# Interface mutations in a minibinder against human C11orf68

The starting design is a helical minibinder of 105 residues that lays its first two helices against human UPF0696 protein C11orf68. All structures and outcomes described here come from computational prediction, and none has been checked by experiment.

Target sequence: EDGFTAEHLAAEAMAADMDPWLVFDARTTPATELDAWLAKYPPSQVTRYGDPGSPNSEPVGWIAVYGQGYSPNSGDVQGLQAAWEALQTSGRPITPGTLRQLAITHHVLSGKWLMHLAPGFKLDHAWAGIARAVVEGQLQVAKVSPRAKEGGRQVICVYTDDFTDRLGVLEADSAIRAAGIKCLLTYKPDVYTYLGIYRANRWHLCPTLYESRFQLGGSARGSRVLDRANNVELT

Starting design: TEDEVRKLFEKLIKLFERAMKRVEELLKKAEEAAKNGDTETAEKYLEEAKYLALKARLIIRILKELAEETGNEEFKRMAEEAKRIIEEAEKRLKEVEEKVKEARS

Folding the sequences together gives this model.
Amino acid sequence: EDGFTAEHLAAEAMAADMDPWLVFDARTTPATELDAWLAKYPPSQVTRYGDPGSPNSEPVGWIAVYGQGYSPNSGDVQGLQAAWEALQTSGRPITPGTLRQLAITHHVLSGKWLMHLAPGFKLDHAWAGIARAVVEGQLQVAKVSPRAKEGGRQVICVYTDDFTDRLGVLEADSAIRAAGIKCLLTYKPDVYTYLGIYRANRWHLCPTLYESRFQLGGSARGSRVLDRANNVELT
Amino acid sequence: TEDEVRKLFEKLIKLFERAMKRVEELLKKAEEAAKNGDTETAEKYLEEAKYLALKARLIIRILKELAEETGNEEFKRMAEEAKRIIEEAEKRLKEVEEKVKEARS
Repeated sequence: EDGFTAEHLAAEAMAADMDPWLVFDARTTPATELDAWLAKYPPSQVTRYGDPGSPNSEPVGWIAVYGQGYSPNSGDVQGLQAAWEALQTSGRPITPGTLRQLAITHHVLSGKWLMHLAPGFKLDHAWAGIARAVVEGQLQVAKVSPRAKEGGRQVICVYTDDFTDRLGVLEADSAIRAAGIKCLLTYKPDVYTYLGIYRANRWHLCPTLYESRFQLGGSARGSRVLDRANNVELT
Repeated sequence: TEDEVRKLFEKLIKLFERAMKRVEELLKKAEEAAKNGDTETAEKYLEEAKYLALKARLIIRILKELAEETGNEEFKRMAEEAKRIIEEAEKRLKEVEEKVKEARS
């Protein structure tokens, strides 16, 4: 590793945000068209930059599905950035509580459950289950990365409105498990992403708030969720 | 190595340039929509421009850190020029925001 992993990830994320997305928008598209769309654009076959054997000829940054109830609200992102810059020059300590308070003050409350899967049937099946859950209203919005040239793991992001609303975050975890997803999930508030704070950062902050592990034959929820900050099981 | 840092730095500069081009396009569209009385559309373009400007600031932060880590004077100059460019764009963003507010009132 060249010591710039976080910087490379940030650059790739920026590029993906600016490239075109493939979107199924349930707000404007009938649910009956979902299966055909999923068949046309399986994430293991959609390439980041558009290869001759792929379903896409242009670059694709993300493949996304928006539910009927999806109402985007980014909050006061500009004020958040200004406050963050001021805080860094203030000399005051930067802690996880600091980030939480900034997010609350500026209404930048969204977050996401993440799962990483290798390209192939398992990924495409997981994505299809998530996409159906979004269109059916159990989840609000999700996206999945396209296949990278190097063929590494891909990520599915399942968004929630408010990382401080623990019940809402846990309900999203349950909906993900109900779609048959058994892999490890991690939850990250968007405030860390908007401020460019990744796992390797100079403040030693941990952007992962929760971990969810599938639990066969366990609780009715089908998963065991750990609060990473307090090392406390929530379920 | 310095060669690996140079490749990353050049990639980030290209991303910054692309973001600034998009911001300018969005601000122009916001002004046109506001001129036509469509303040809702103007506000949507303005919000997207604000978001991209935030992303561009993140790129500049990374460029400055790479320049400081390497001590490379060329990288320092490029990061400072990027900073000047974003500052000019943010000034124009505020001017367009005022035009949109005036059109709404």

Binder helix 1 runs along the target's N-terminal region, placing Val5, Leu8, Leu12 and Leu15 on a strip that includes target Phe4, Ala11, Ala15 and Met18. Helix 2 borders that strip and also reaches target Val77, Gln81 and the segment from Tyr194 to Arg202. Each mutant is made from, and compared with, the best design so far, called the template. Residues belong to the binder unless assigned to the target.

## 1. Lys11→Tyr and Arg61→Tyr

Lys11, in helix 1, touches target Ala11 and forms a salt bridge with target Glu12. Arg61, in helix 2, hydrogen-bonds to the backbone of target Leu195. Replacing both with tyrosine is predicted to impair binding slightly. Tyr61 hydrogen-bonds to target Glu85, while Tyr11 keeps the alanine contact but loses the salt bridge, a possible source of the penalty.

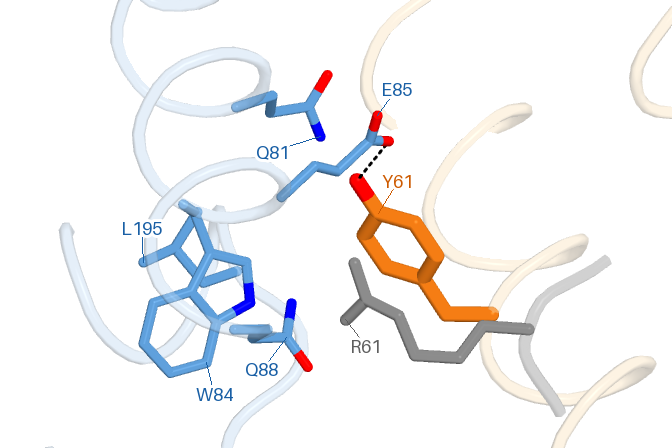
Arg61→Tyr near target Gln81, Trp84, Glu85 and Leu195, with the old side chain gray, the new one orange and target residues blue. Only one of the repeated predictions is pictured each time, with dashes for its possible hydrogen bonds; a bond that most other predictions lack is treated as absent in the text.

## 2. Glu47→Leu and Arg61→Tyr

The same replacement of Arg61 is paired with a mutation of Glu47, a helix 2 residue without a lasting target contact. The pair is predicted to be neutral, and the template stays. Leu47 remains unengaged. Tyr61 lies against target Gln81, Glu85 and Leu195, a gain perhaps offset by contacts lost at Arg18, Tyr51 and Leu54.

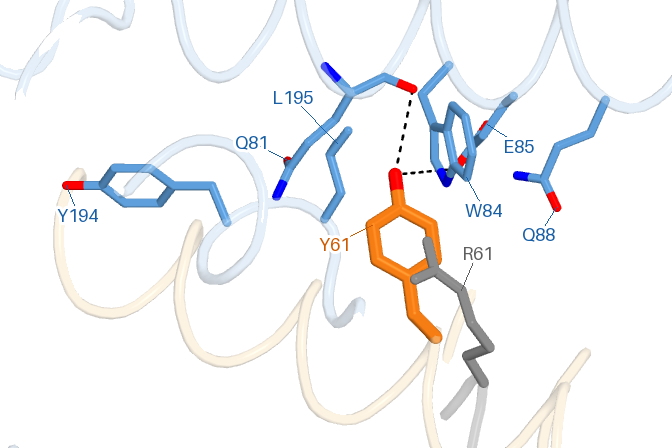
Arg61→Tyr beside target Gln81, Trp84, Glu85 and Leu195.

## 3. Ala19→Val and Leu58→Tyr

Ala19, in helix 1, only grazes target Met18, and Leu58, in helix 2, rests on target Leu195 and Gly196. Predicted binding is essentially unchanged, so neither mutation is kept. Val19 meets target Met18, and Tyr58 spreads over target Ala10, Met14, Gly196 and Tyr198. Leu12 and Lys55 lose contacts, suggesting that the added bulk mostly redistributes packing.

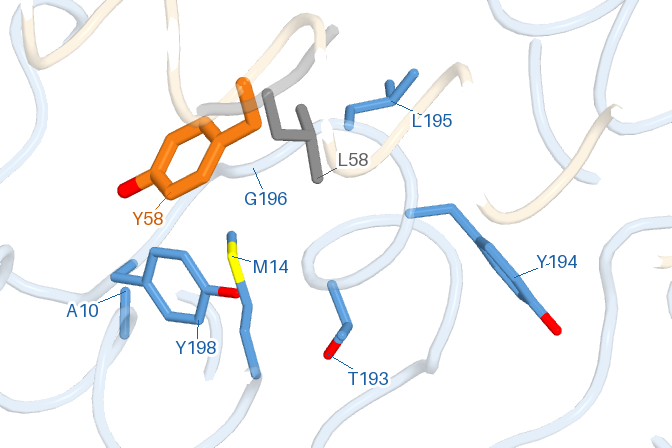
Leu58→Tyr among target Ala10, Met14, Gly196 and Tyr198.

## 4. Ala19→Met and Arg61→Tyr

Methionine replaces the alanine at the edge of target Met18, and tyrosine replaces the arginine bonded to target Leu195. This mutant is a better predicted binder and becomes the template. Met19 spans target Met14 and Met18. Tyr61 contacts target Trp84 and Leu195 and hydrogen-bonds to target Glu85 and the Gln81 backbone. Since earlier mutants with Tyr61 bring no gain, flexible nonpolar packing by Met19 plausibly contributes, although neither mutation is tested alone.

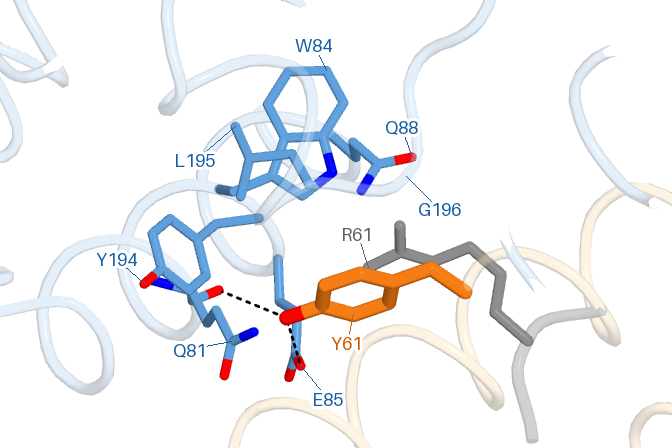
Arg61→Tyr with target Gln81, Trp84, Glu85 and Leu195.

## 5. Met19→Ala and Tyr51→Trp

Met19, which covers target Met14 and Met18, returns to alanine. Tyr51, in helix 2, which brushes target Asp17 and Tyr194, becomes tryptophan. The combination is predicted to be deleterious. Trp51 leans on target Asp17, but Ala19 scarcely reaches target Met18, and neighboring Leu15 loses target Met14. Thinner packing over the methionines may be responsible.

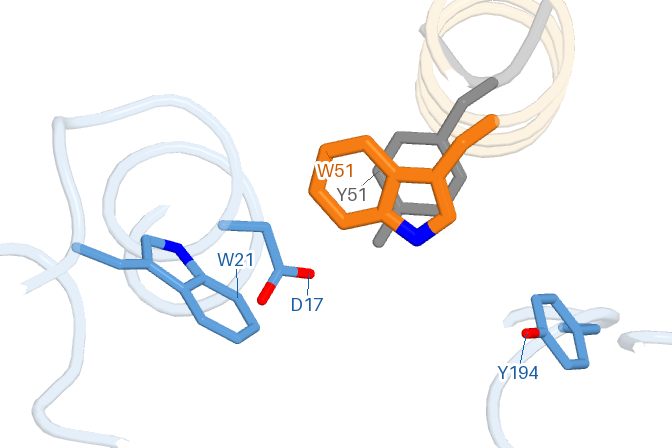
Tyr51→Trp near target Asp17, Trp21 and Tyr194.

## 6. Leu15→Met, Met19→Ala and Glu65→Leu

Leu15 sits on target Ala11, Met14 and Ala15, Met19 covers the target's methionine pair, and Glu65, in helix 2, forms a salt bridge with target Arg202. Mutating all three is predicted to impair binding greatly. Met15 trades target Ala11 for Met18, Ala19 reaches only target Met18, and Leu65 lies against target Glu7. Exchanging a charge pair for a nonpolar group beside an acid probably compounds the reduced packing at position 19.

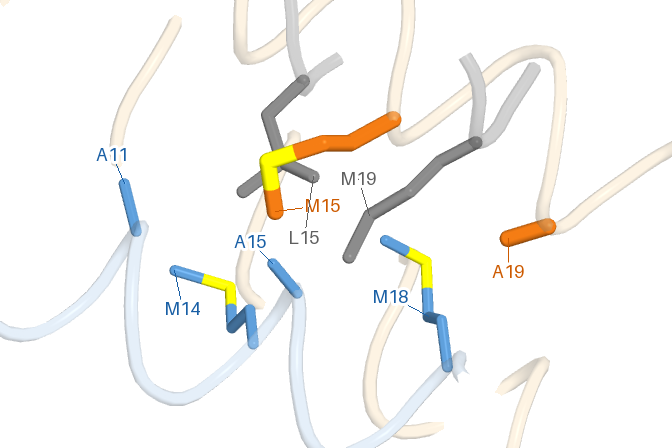
Leu15→Met and Met19→Ala opposite target Ala11, Met14, Ala15 and Met18.

## 7. Lys11→Ile and Tyr61→Thr

In the template, Lys11 hydrogen-bonds to target His8 and pairs with target Glu12, while Tyr61 occupies the patch around target Trp84 and Leu195. The mutant is a far poorer predicted binder. Ile11 only skims target His8, and Thr61 hardly reaches target Leu195. Both β-branched side chains appear too short to bridge the interface, though their separate costs are unknown.

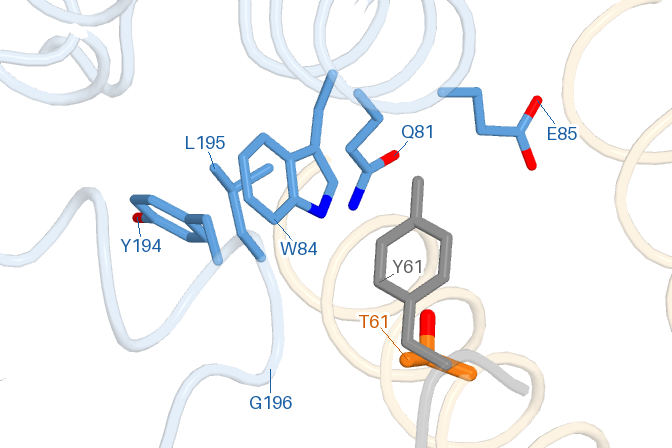
Tyr61→Thr facing target Gln81, Trp84, Glu85 and Leu195.

## 8. Met19→Ala and Glu90→Met

Met19, on the target's methionine pair, is mutated together with Glu90, a helix 3 residue with no stable partner on the target. The result is predicted to be strongly deleterious. Met90 reaches target Gln78, but packing over target Met14 and Met18 recedes and Lys11 loses its salt bridge. The new peripheral contact apparently cannot compensate for a looser helix 1.

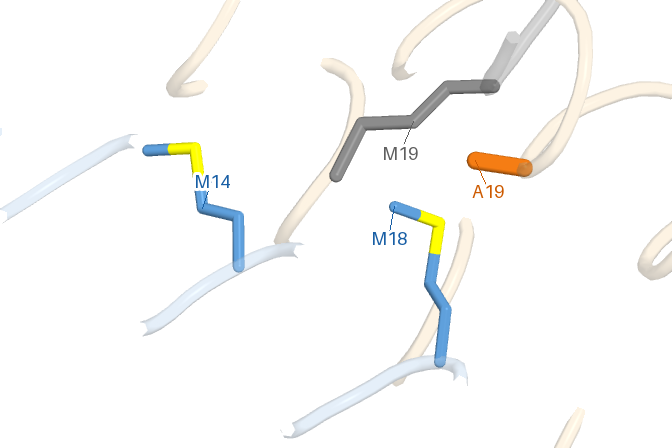
Met19→Ala beside target Met14 and Met18.

## 9. Leu54→Ile and Leu58→Ile

On successive turns of helix 2, Leu54 touches target Val77 and Gln78, and Leu58 touches target Met14. Changing both to isoleucine is predicted to improve binding, and the mutant becomes the template. Each keeps its contacts and adds target Tyr194. Branching closer to the backbone may fit this surface better at the same side-chain size.

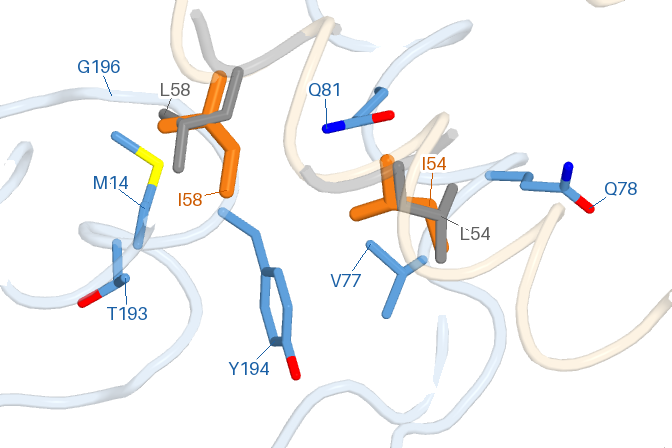
Leu54→Ile and Leu58→Ile with target Met14, Val77, Gln78 and Tyr194.

## 10. Ala82→Leu

Ala82, in helix 3, makes no persistent contact with the target. Leucine here is predicted to be neutral and is not retained. It also finds no partner on the target, which probably explains the lack of effect.

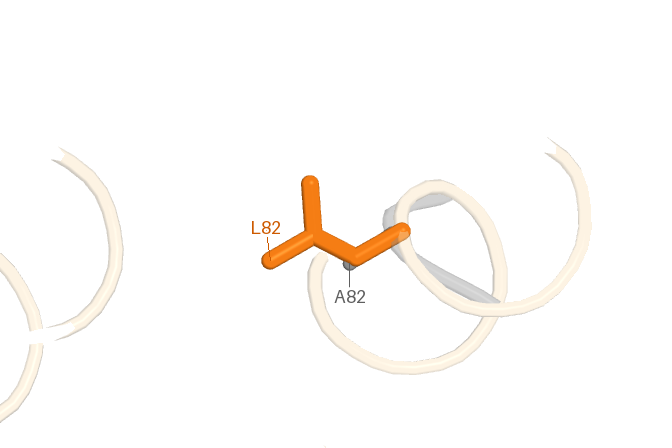
Ala82→Leu, with no target residue near enough to be drawn.

## 11. Met19→Ala and Glu47→Arg

Met19 again starts on target Met14 and Met18, and Glu47 is unengaged. Predicted binding stays about level, leaving the template in place. Arg47 forms no lasting contact, Ala19 retains target Met18, and Arg18 gains a hydrogen bond to that residue's backbone. That bond also appears in mutant 5, so the contacts do not clearly explain why alanine is tolerated here.

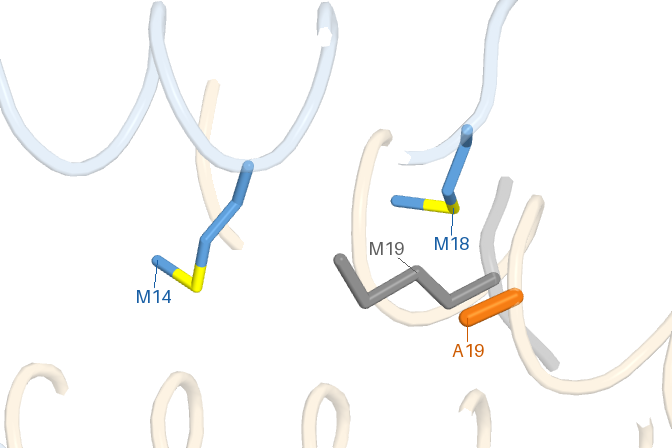
Met19→Ala opposite target Met14 and Met18.

## 12. Met19→Ala, Ile54→Trp and Ile58→Leu

These mutations remove the methionine covering target Met14 and Met18 and both isoleucines touching target Tyr194. The mutant is a poorer predicted binder. Trp54 and Leu58 both still meet target Tyr194, so that contact alone seems insufficient. Ala19 makes only glancing contacts and Lys11 loses its target partners, which suggests poorer seating of helix 1.

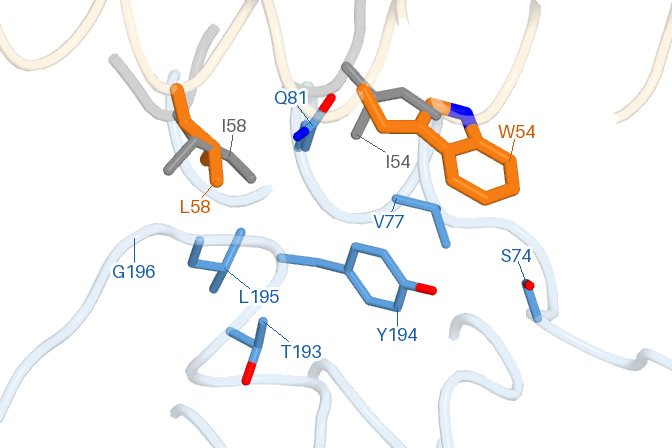
Ile54→Trp and Ile58→Leu near target Ser74, Val77, Tyr194 and Leu195.

## 13. Tyr51→Trp, Lys64→Glu and Glu69→Gln

In helix 2 of the template, Tyr51 and Lys64 lack stable target contacts, and Glu69 rests on target Phe4. Together the mutations are predicted to be slightly beneficial, and all are carried forward. Trp51 covers target Ser74, Val77 and Tyr194, Glu64 just reaches target Arg202, and Gln69 hydrogen-bonds to the backbone of target Ala200. Any of these could contribute. The tryptophan sits differently than in mutant 5, so its value may depend on its neighbors.

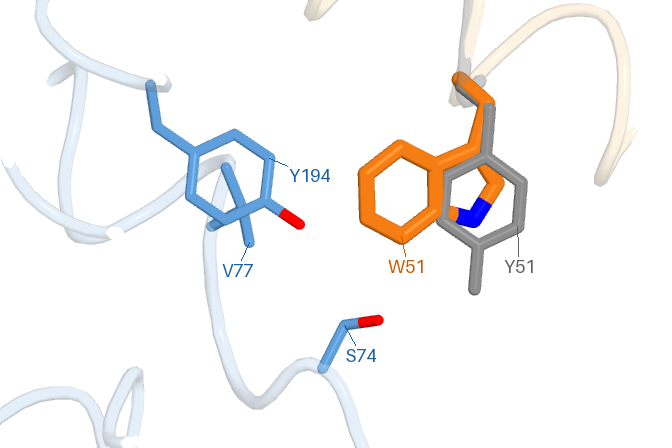
Tyr51→Trp with target Ser74, Val77 and Tyr194.

## 14. Tyr61→Leu and Leu66→Met

Tyr61 contacts target Gln81, Trp84, Glu85 and Leu195, and Leu66 lies on target Phe4. The pair of mutations is predicted to be neutral and is not adopted. Met66 keeps the phenylalanine contact. Leu61 retains target Trp84 and Leu195 without the hydrogen bond to target Glu85, suggesting that nonpolar packing matters more here than the hydroxyl.

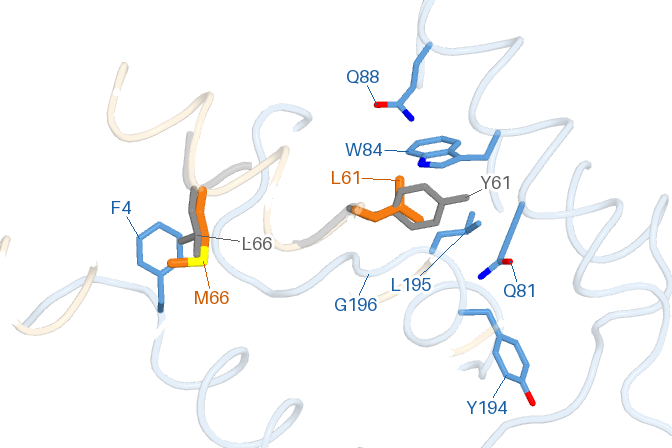
Tyr61→Leu and Leu66→Met with target Phe4, Trp84 and Leu195.

## The final design

Mutant 13 is the best overall and a far better predicted binder than the starting design. It carries Ala19→Met, Tyr51→Trp, Leu54→Ile, Leu58→Ile, Arg61→Tyr, Lys64→Glu and Glu69→Gln.

Final sequence: TEDEVRKLFEKLIKLFERMMKRVEELLKKAEEAAKNGDTETAEKYLEEAKWLAIKARIIIYILEELAEQTGNEEFKRMAEEAKRIIEEAEKRLKEVEEKVKEARS

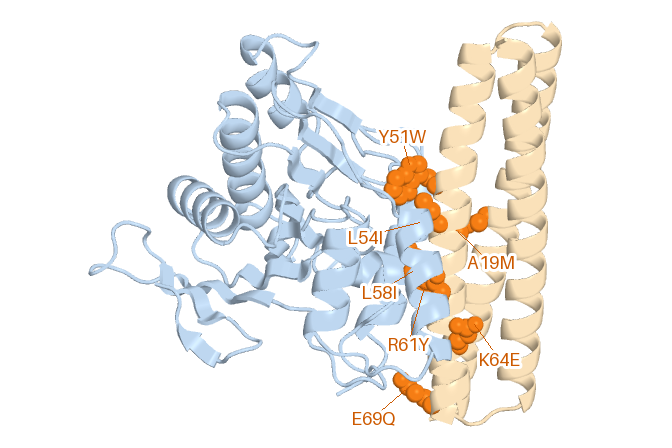
The final complex, with the target pale blue, the binder pale orange and side chains that differ from the start as orange spheres.

## What the target wants from a binder

Most mutations are tested in combination, so preferences at single positions are inferred. On helix 1, the predictions favor a nonpolar stripe of Val5, Leu8, Leu15 and Met19, running from target Phe4 to target Met14 and Met18. On helix 2, they favor isoleucines at 54 and 58 and a sizable hydrophobic side chain at 61, tyrosine or leucine, against target Trp84 and Leu195. Trp51, Glu64 and Gln69 add a small joint benefit. At the rim, the favored designs keep Lys11 paired with target Glu12 and Glu65 with target Arg202.

The predictions argue against making those charged positions nonpolar, placing threonine at 61 or, in most combinations, shortening Met19 to alanine. Mutations at 47 and 82, which do not engage the target, show no sign of a predicted gain.